Reading a nanobody interface on a phage tail assembly chaperone-like domain

The target is a phage tail assembly chaperone-like domain-containing protein from Sphaerotilaceae, and the binder is a nanobody. The site poses a mixed chemical problem. Greasy surface from W5, V11, V28, A29 and V37 lies close to the acidic residues D9, E25, D40 and D51, with the basic R49 nearby and stretches of backbone open to hydrogen bonding. A binder has to cover the nonpolar parts without burying charge that goes unanswered. The structures here are computed, and so is every effect on binding; nothing was measured at the bench.

Target sequence: MNKTWLFYDAVSGVFRPGSMSLPDEQTVADNTPPGHVATDMDADPWTQRMDVATGLLVPYQRPAVLQVLDAPTARAKRDELLAACDWVVTRAYERGQPVPADWATYRQALRDWPSQPGWPDAPLPSPPPAP

Starting nanobody: QVQLQESGGGLVQAGGSLRLSCAASGRTDSLPGMGWFRQAPGKEREFVTAITLIGGITNYADSVKGRFTISRDNAKNTAYLQMNSLKPEDTAVYYCAGFRRIYTRSDGPYAYWGQGTQVTVSS

Residues are numbered sequentially along each chain. In the starting nanobody, the third CDR loop does much of the work. Binder I102 sits against target W5, E25 and V28, while R101 and Y103 pair backbone to backbone with target A38. The first and second CDR loops cover the neighbouring surface around V37 and V11. This is the first template, and each candidate is compared with the template of its moment.

The first candidate carries P32→R, in the first CDR loop. P32 is a compact, uncharged residue resting on target G35, H36 and V37. The P32→R variant's predicted binding to the target underperforms the template, which stays as it was. The model gives no reliable placement for R32, so no new contacts can be read. A plausible inference is that a long, charged side chain suits this snug spot poorly.

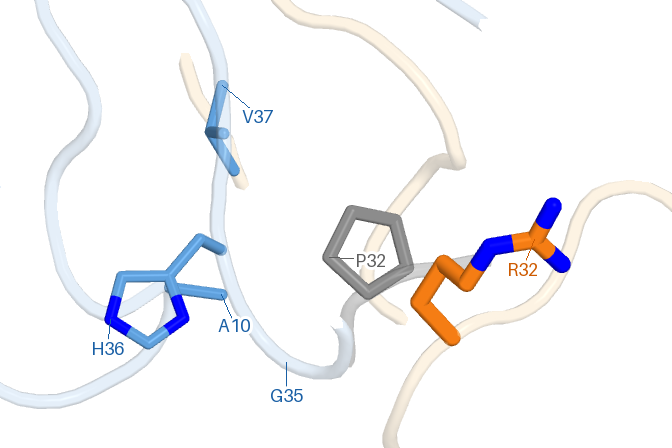
P32→R in close-up near target A10, G35, H36 and V37, with the old side chain gray, the new one orange and the target's residues blue. Here and below, any dashes link polar atoms that lie close in one sampled model; only those that persist from model to model count as bonds in the text.

The next candidate has I102→K, in the third CDR loop, where isoleucine packs against target W5, E25 and V28. As for I102→K, the binder is predicted to end up binding worse, and the template is kept. K102 has no dependable modelled position. The likely cost is placing a charged amine in largely nonpolar surroundings, which the nearby E25 does not seem to repay.

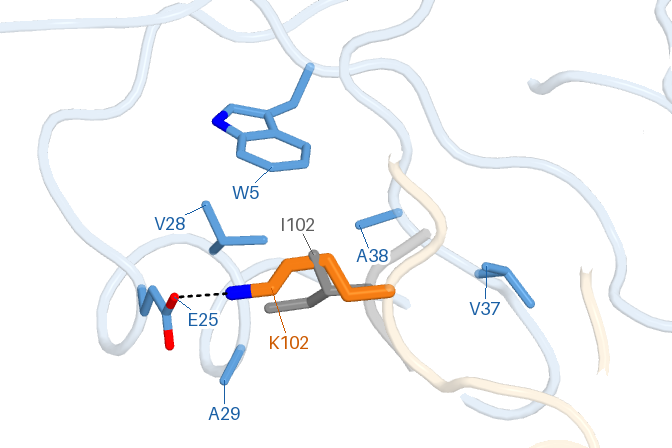
I102→K in close-up, with target W5, E25, V28, A29, V37 and A38.

Three substitutions come together next: T52→S, P109→T and Y110→W. On the template, T52 touches target V11, P109 packs on T54 and G55, and the Y110 side chain hydrogen-bonds to the backbone of V52. Adding all three to the binder should, by prediction, make binding weaker, so the template stands. None of the new side chains is placed with confidence, and the result cannot be assigned to any one of them.

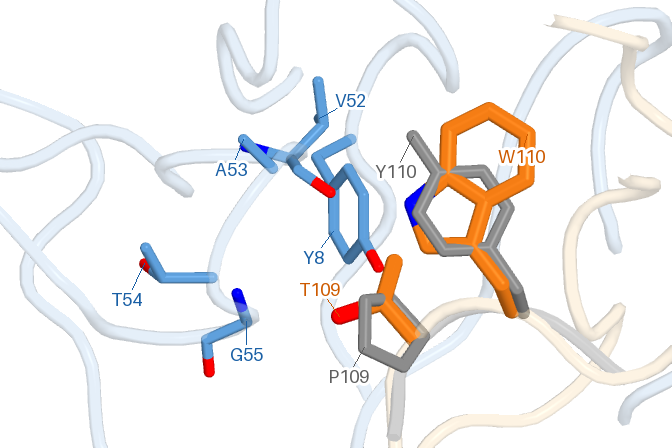
P109→T and Y110→W laid onto the earlier design's pose, with target Y8, V52, A53, T54 and G55.

The following candidate pairs I57→H with F99→L. I57 packs on target V11, and F99 spreads over A10, V11 and V52. The I57→H, F99→L variant is predicted to be no different from the template in binding, and it is not carried forward. H57 now hydrogen-bonds to target D9, while L99 keeps only A10. One reading is that the new polar contact offsets the lost nonpolar cover.

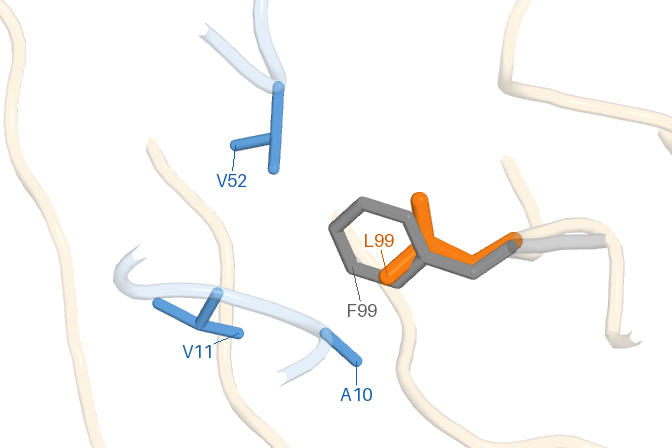
F99→L in close-up, with target A10, V11 and V52.

P32→V and R101→W are tried together on the same template. P32 covers G35, H36 and V37; R101 packs on target A29 and pairs through its backbone with A38. The pair's predicted binding underperforms the template, which is retained. Neither new side chain has a trustworthy position, so the contacts do not explain the loss or divide it between the two.

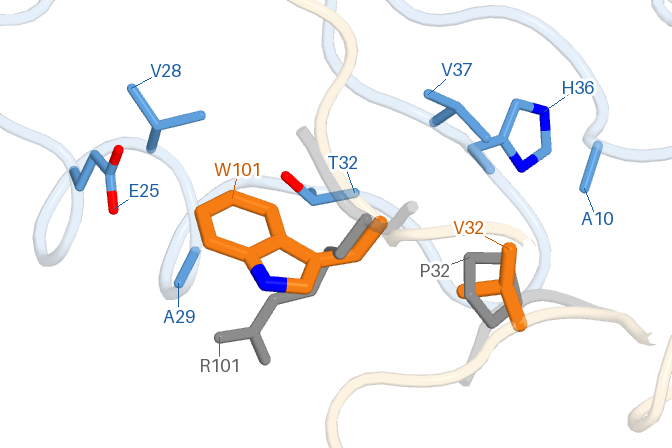
R101→W and P32→V in close-up, with target A10, E25, V28, A29, T32, H36 and V37.

The next candidate repeats I57→H and F99→L and adds Y103→R. Y103 packs on target Y8, M41, M50 and G55, its side chain hydrogen-bonds to the backbone of G55, and its own backbone bonds to A38 and T39. With these three substitutions, the binder is predicted to end up binding better, and it becomes the template. R103 keeps the backbone bonds and the G55 contacts, gives up M41 and gains a hydrogen bond to Y8. Since the other two changes alone left binding about level, Y103→R is the probable source of the gain, perhaps because arginine adds a polar contact while still reaching the same surface.

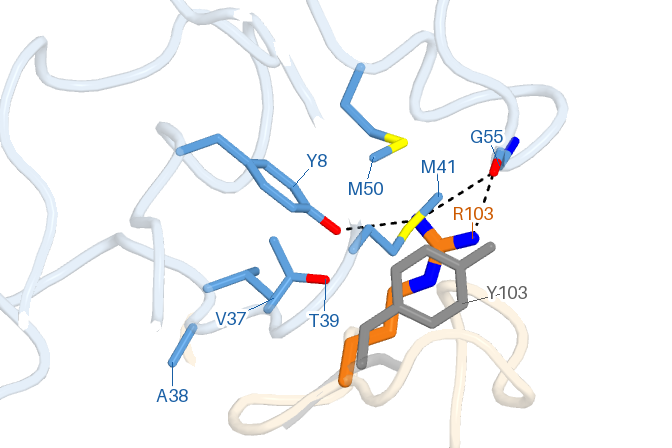
Y103→R in close-up, with target Y8, V37, A38, T39, M41, M50 and G55.

On this new template, P32→F, T104→P and Y110→N are combined. P32 now rests on target A10 and G35, T104 only grazes W5 and D40, and Y110 bonds to the V52 backbone. Adding the three should make binding much weaker, according to the model, and the template is unchanged. No new side chain is confidently placed, so the large loss has no visible structural cause and no single culprit.

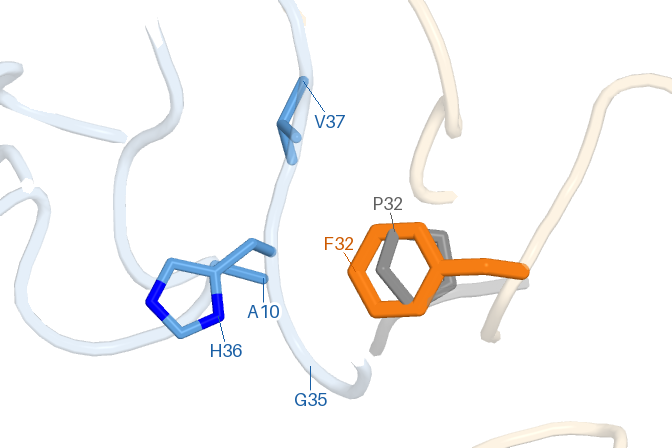
P32→F in close-up, with target A10, G35, H36 and V37.

Another triple follows: P32→S, T52→S and I102→F. P32 sits on A10 and G35, T52 on A10 and V11, and I102 on W5, V28 and A29, all target residues. This variant is predicted to be a far weaker binder than the template, which stays. The model does not settle where the replacements go. Serine offers less nonpolar surface than proline and phenylalanine is bulkier than isoleucine, but which change matters most remains open.

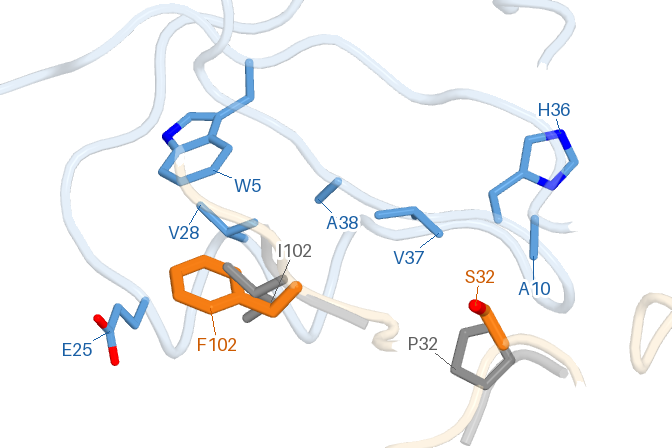
I102→F and P32→S in close-up, with target W5, A10, E25, V28, H36, V37 and A38.

T52→K and R103→S are introduced together. T52 packs on target A10 and V11; R103 holds Y8, M50 and G55 besides its backbone bonds to A38 and T39. The pair's predicted binding falls far below the template's, and the template is kept. Neither residue has a reliable new pose. Serine is too short to replace arginine's reach, a likely contributor, though T52→K may share the blame.

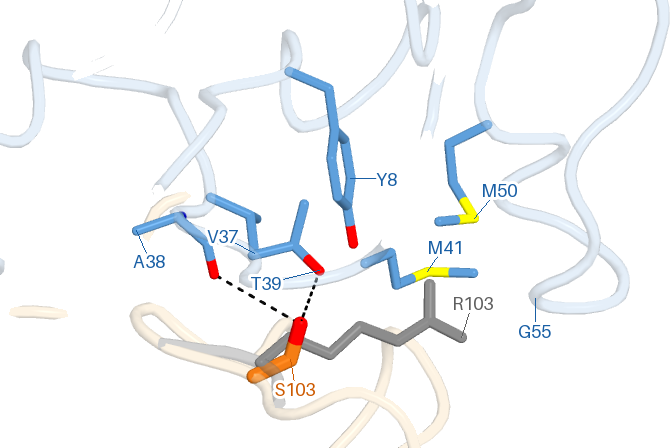
R103→S in close-up, with target Y8, V37, A38, T39, M41, M50 and G55.

The next candidate combines P32→L, T52→Y and R100→V. P32 touches A10 and G35, T52 touches A10 and V11, and R100 lies only at the fringe of target V37. With all three, the binder is predicted to end up binding far worse, and the template remains. The new side chains lack confident positions. Crowding by the much larger tyrosine is possible, but the trio cannot be untangled.

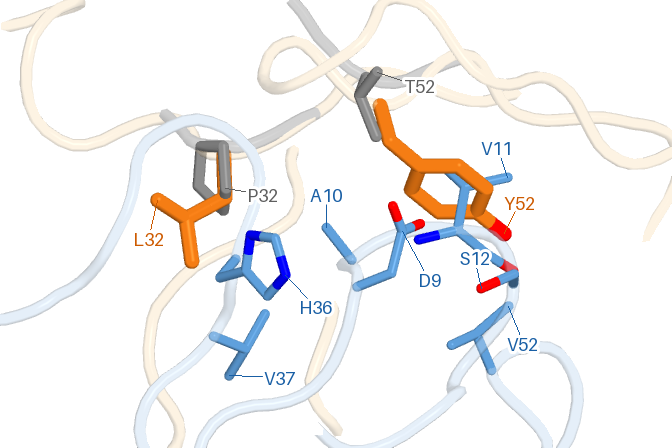
T52→Y and P32→L laid onto the earlier design's pose, with target D9, A10, V11, S12, H36, V37 and V52.

Y110→W is now tried alone. Y110's side chain hydrogen-bonds to the backbone of target V52. Adding Y110→W should make binding tighter, the model predicts, and the variant becomes the template. W110 keeps that bond and also packs on V52, as do binder F47 and N59, while N59 loses its bond to the V11 backbone. Tryptophan's larger aromatic surface probably helps here. The same substitution belonged to an earlier losing trio, so its benefit may depend on its companions or on the template.

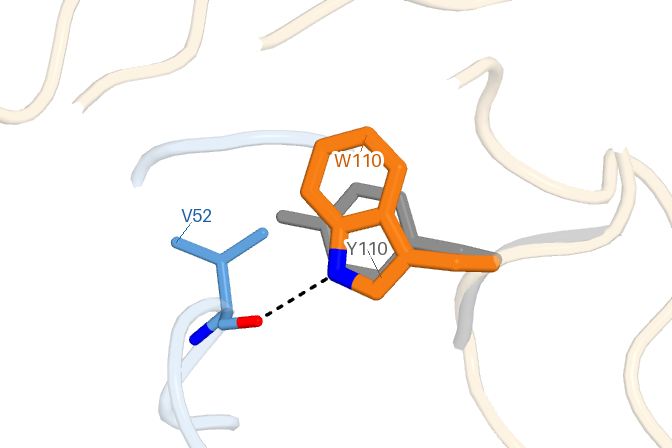
Y110→W in close-up, with target V52.

T52→I, L99→V and R103→H are then made together. T52 packs on target V11, L99 on A10 and V52, and R103 on M50 and G55, with its bond to Y8. This variant is predicted to be a far weaker binder than the template, which is retained. I52 gains contact with D9, V99 merely skims A10 and V37, and H103 keeps Y8 and M50 but loses G55. The shorter reach of valine and histidine fits the loss, without proving which matters more.

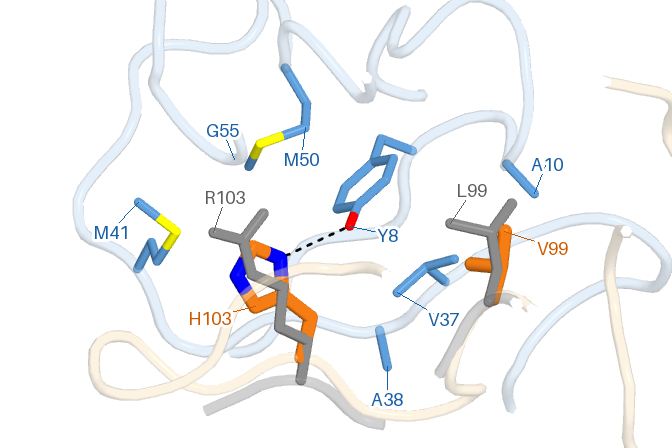
R103→H and L99→V in close-up, with target Y8, A10, V37, A38, M41, M50 and G55.

The same three positions change again, this time as T52→G, L99→W and R103→Y. The template contacts at stake are unchanged: V11 for T52, A10 and V52 for L99, and Y8, M50 and G55 for R103. The triple's predicted binding falls far short of the template, which holds. No replacement is placed reliably. R103→Y gives up the arginine charge and L99→W adds bulk, but the contacts do not say which change does the damage.

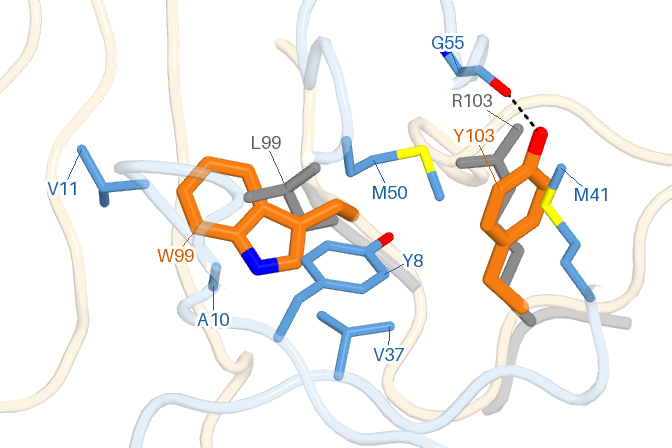
R103→Y and L99→W in close-up, with target Y8, A10, V11, V37, M41, M50 and G55.

N59→R and R101→L form the next candidate. N59 packs on target V52; R101 packs on T32, and its side chain hydrogen-bonds to the backbone of A29 and T32. With this pair the binder is predicted to end up binding better, and it becomes the template. R59 forms a salt bridge with D51, despite lying near the like-charged R49. L101 packs on A29 and T32 and keeps the backbone pairing with A38. Opposite charge at one position and nonpolar packing at the other are both plausible causes, but they were not separated.

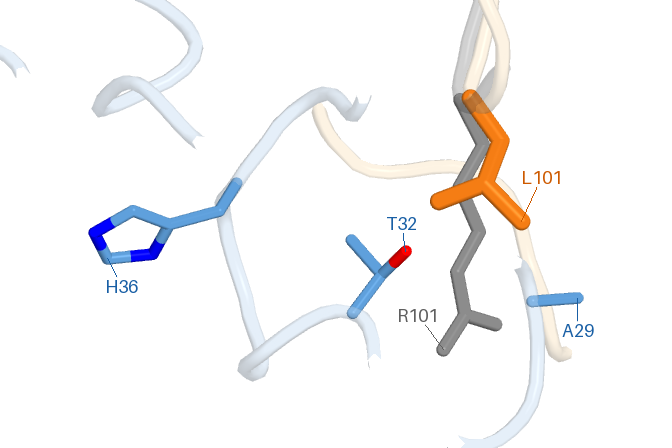
R101→L in close-up, with target A29, T32 and H36.

G33→A follows, in the first CDR loop. G33 makes no steady contact with the target. Adding G33→A should make binding weaker, by prediction, so the template does not change. A33 only brushes A10 and V11, while neighbouring P32 loses its hold on A10 and V37. The extra methyl group may crowd a spot that suits glycine.

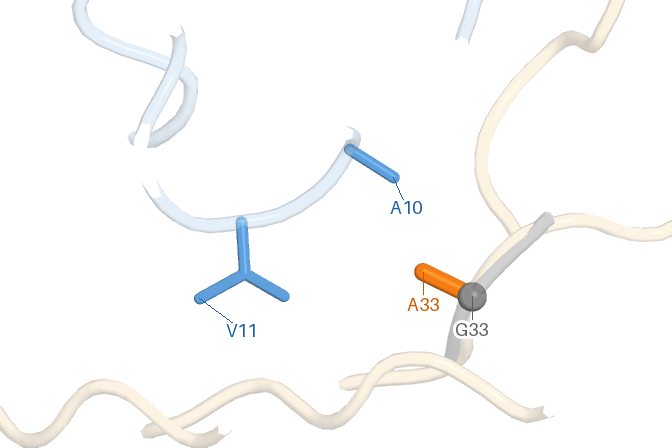
G33→A in close-up, with target A10 and V11.

The last candidate joins R59→K and I102→Y. R59 forms the salt bridge with target D51, and I102 packs on W5, E25, V28 and A29. This variant is predicted to be a far weaker binder than the template, which is kept. K59 packs on V52 but no longer pairs with D51. Y102 gains a hydrogen bond to E25 yet loses V28 and A29. Lost charge pairing and lost nonpolar packing could each contribute.

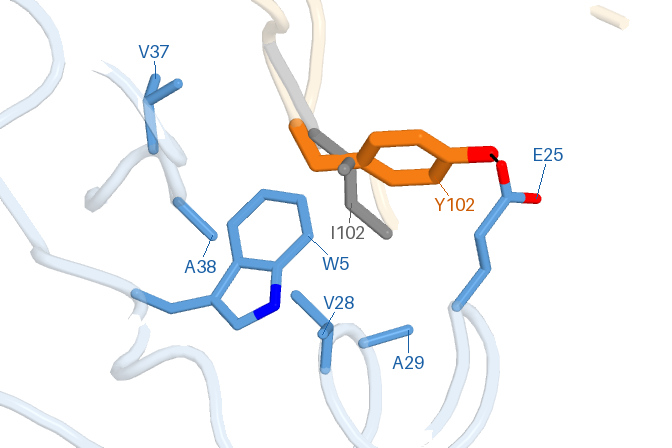
I102→Y in close-up, with target W5, E25, V28, A29, V37 and A38.

The overall best is therefore the template carrying I57→H, N59→R, F99→L, R101→L, Y103→R and Y110→W. It is predicted to bind far better than the starting nanobody.

Final nanobody: QVQLQESGGGLVQAGGSLRLSCAASGRTDSLPGMGWFRQAPGKEREFVTAITLIGGHTRYADSVKGRFTISRDNAKNTAYLQMNSLKPEDTAVYYCAGLRLIRTRSDGPWAYWGQGTQVTVSS

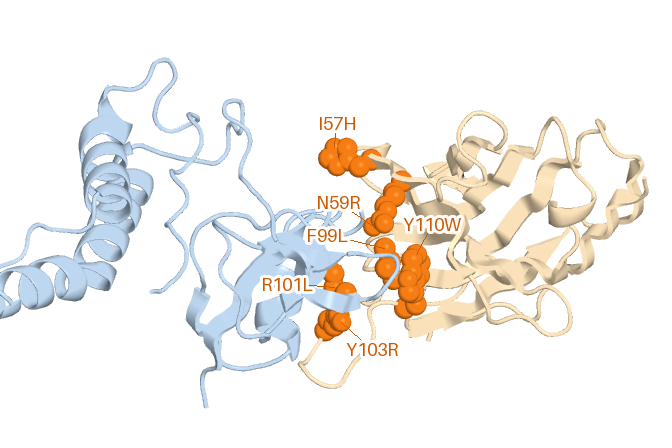
The whole final complex, with the target pale blue, the binder pale orange and the side chains that differ from the start shown as orange spheres.

What the predictions favor is a binder that matches each patch in kind. Position 102 wants a compact nonpolar side chain against W5, V28 and A29: lysine alone loses, and phenylalanine and tyrosine appear only in losing combinations. Position 103 favors arginine, which reaches Y8, M50 and G55 while the backbone there pairs with A38; serine, histidine and tyrosine all fall in losing sets once arginine is in place. Position 110 favors tryptophan over V52 in the later template.

Around these, R59 opposite D51 and L101 against A29 and T32 arrive as a successful pair, so their separate values are unknown. H57 near D9 and L99 near A10 are at least tolerated together. P32 and G33 are best left alone: arginine at 32 and alanine at 33 each lose singly, and the other changes at 32 lose in company. T52 also looks worth keeping, since every set that replaces it loses, though it was never tested by itself. The things to avoid are charge in the nonpolar patch at 102, extra bulk in the tight first loop, and giving up the arginine at 103.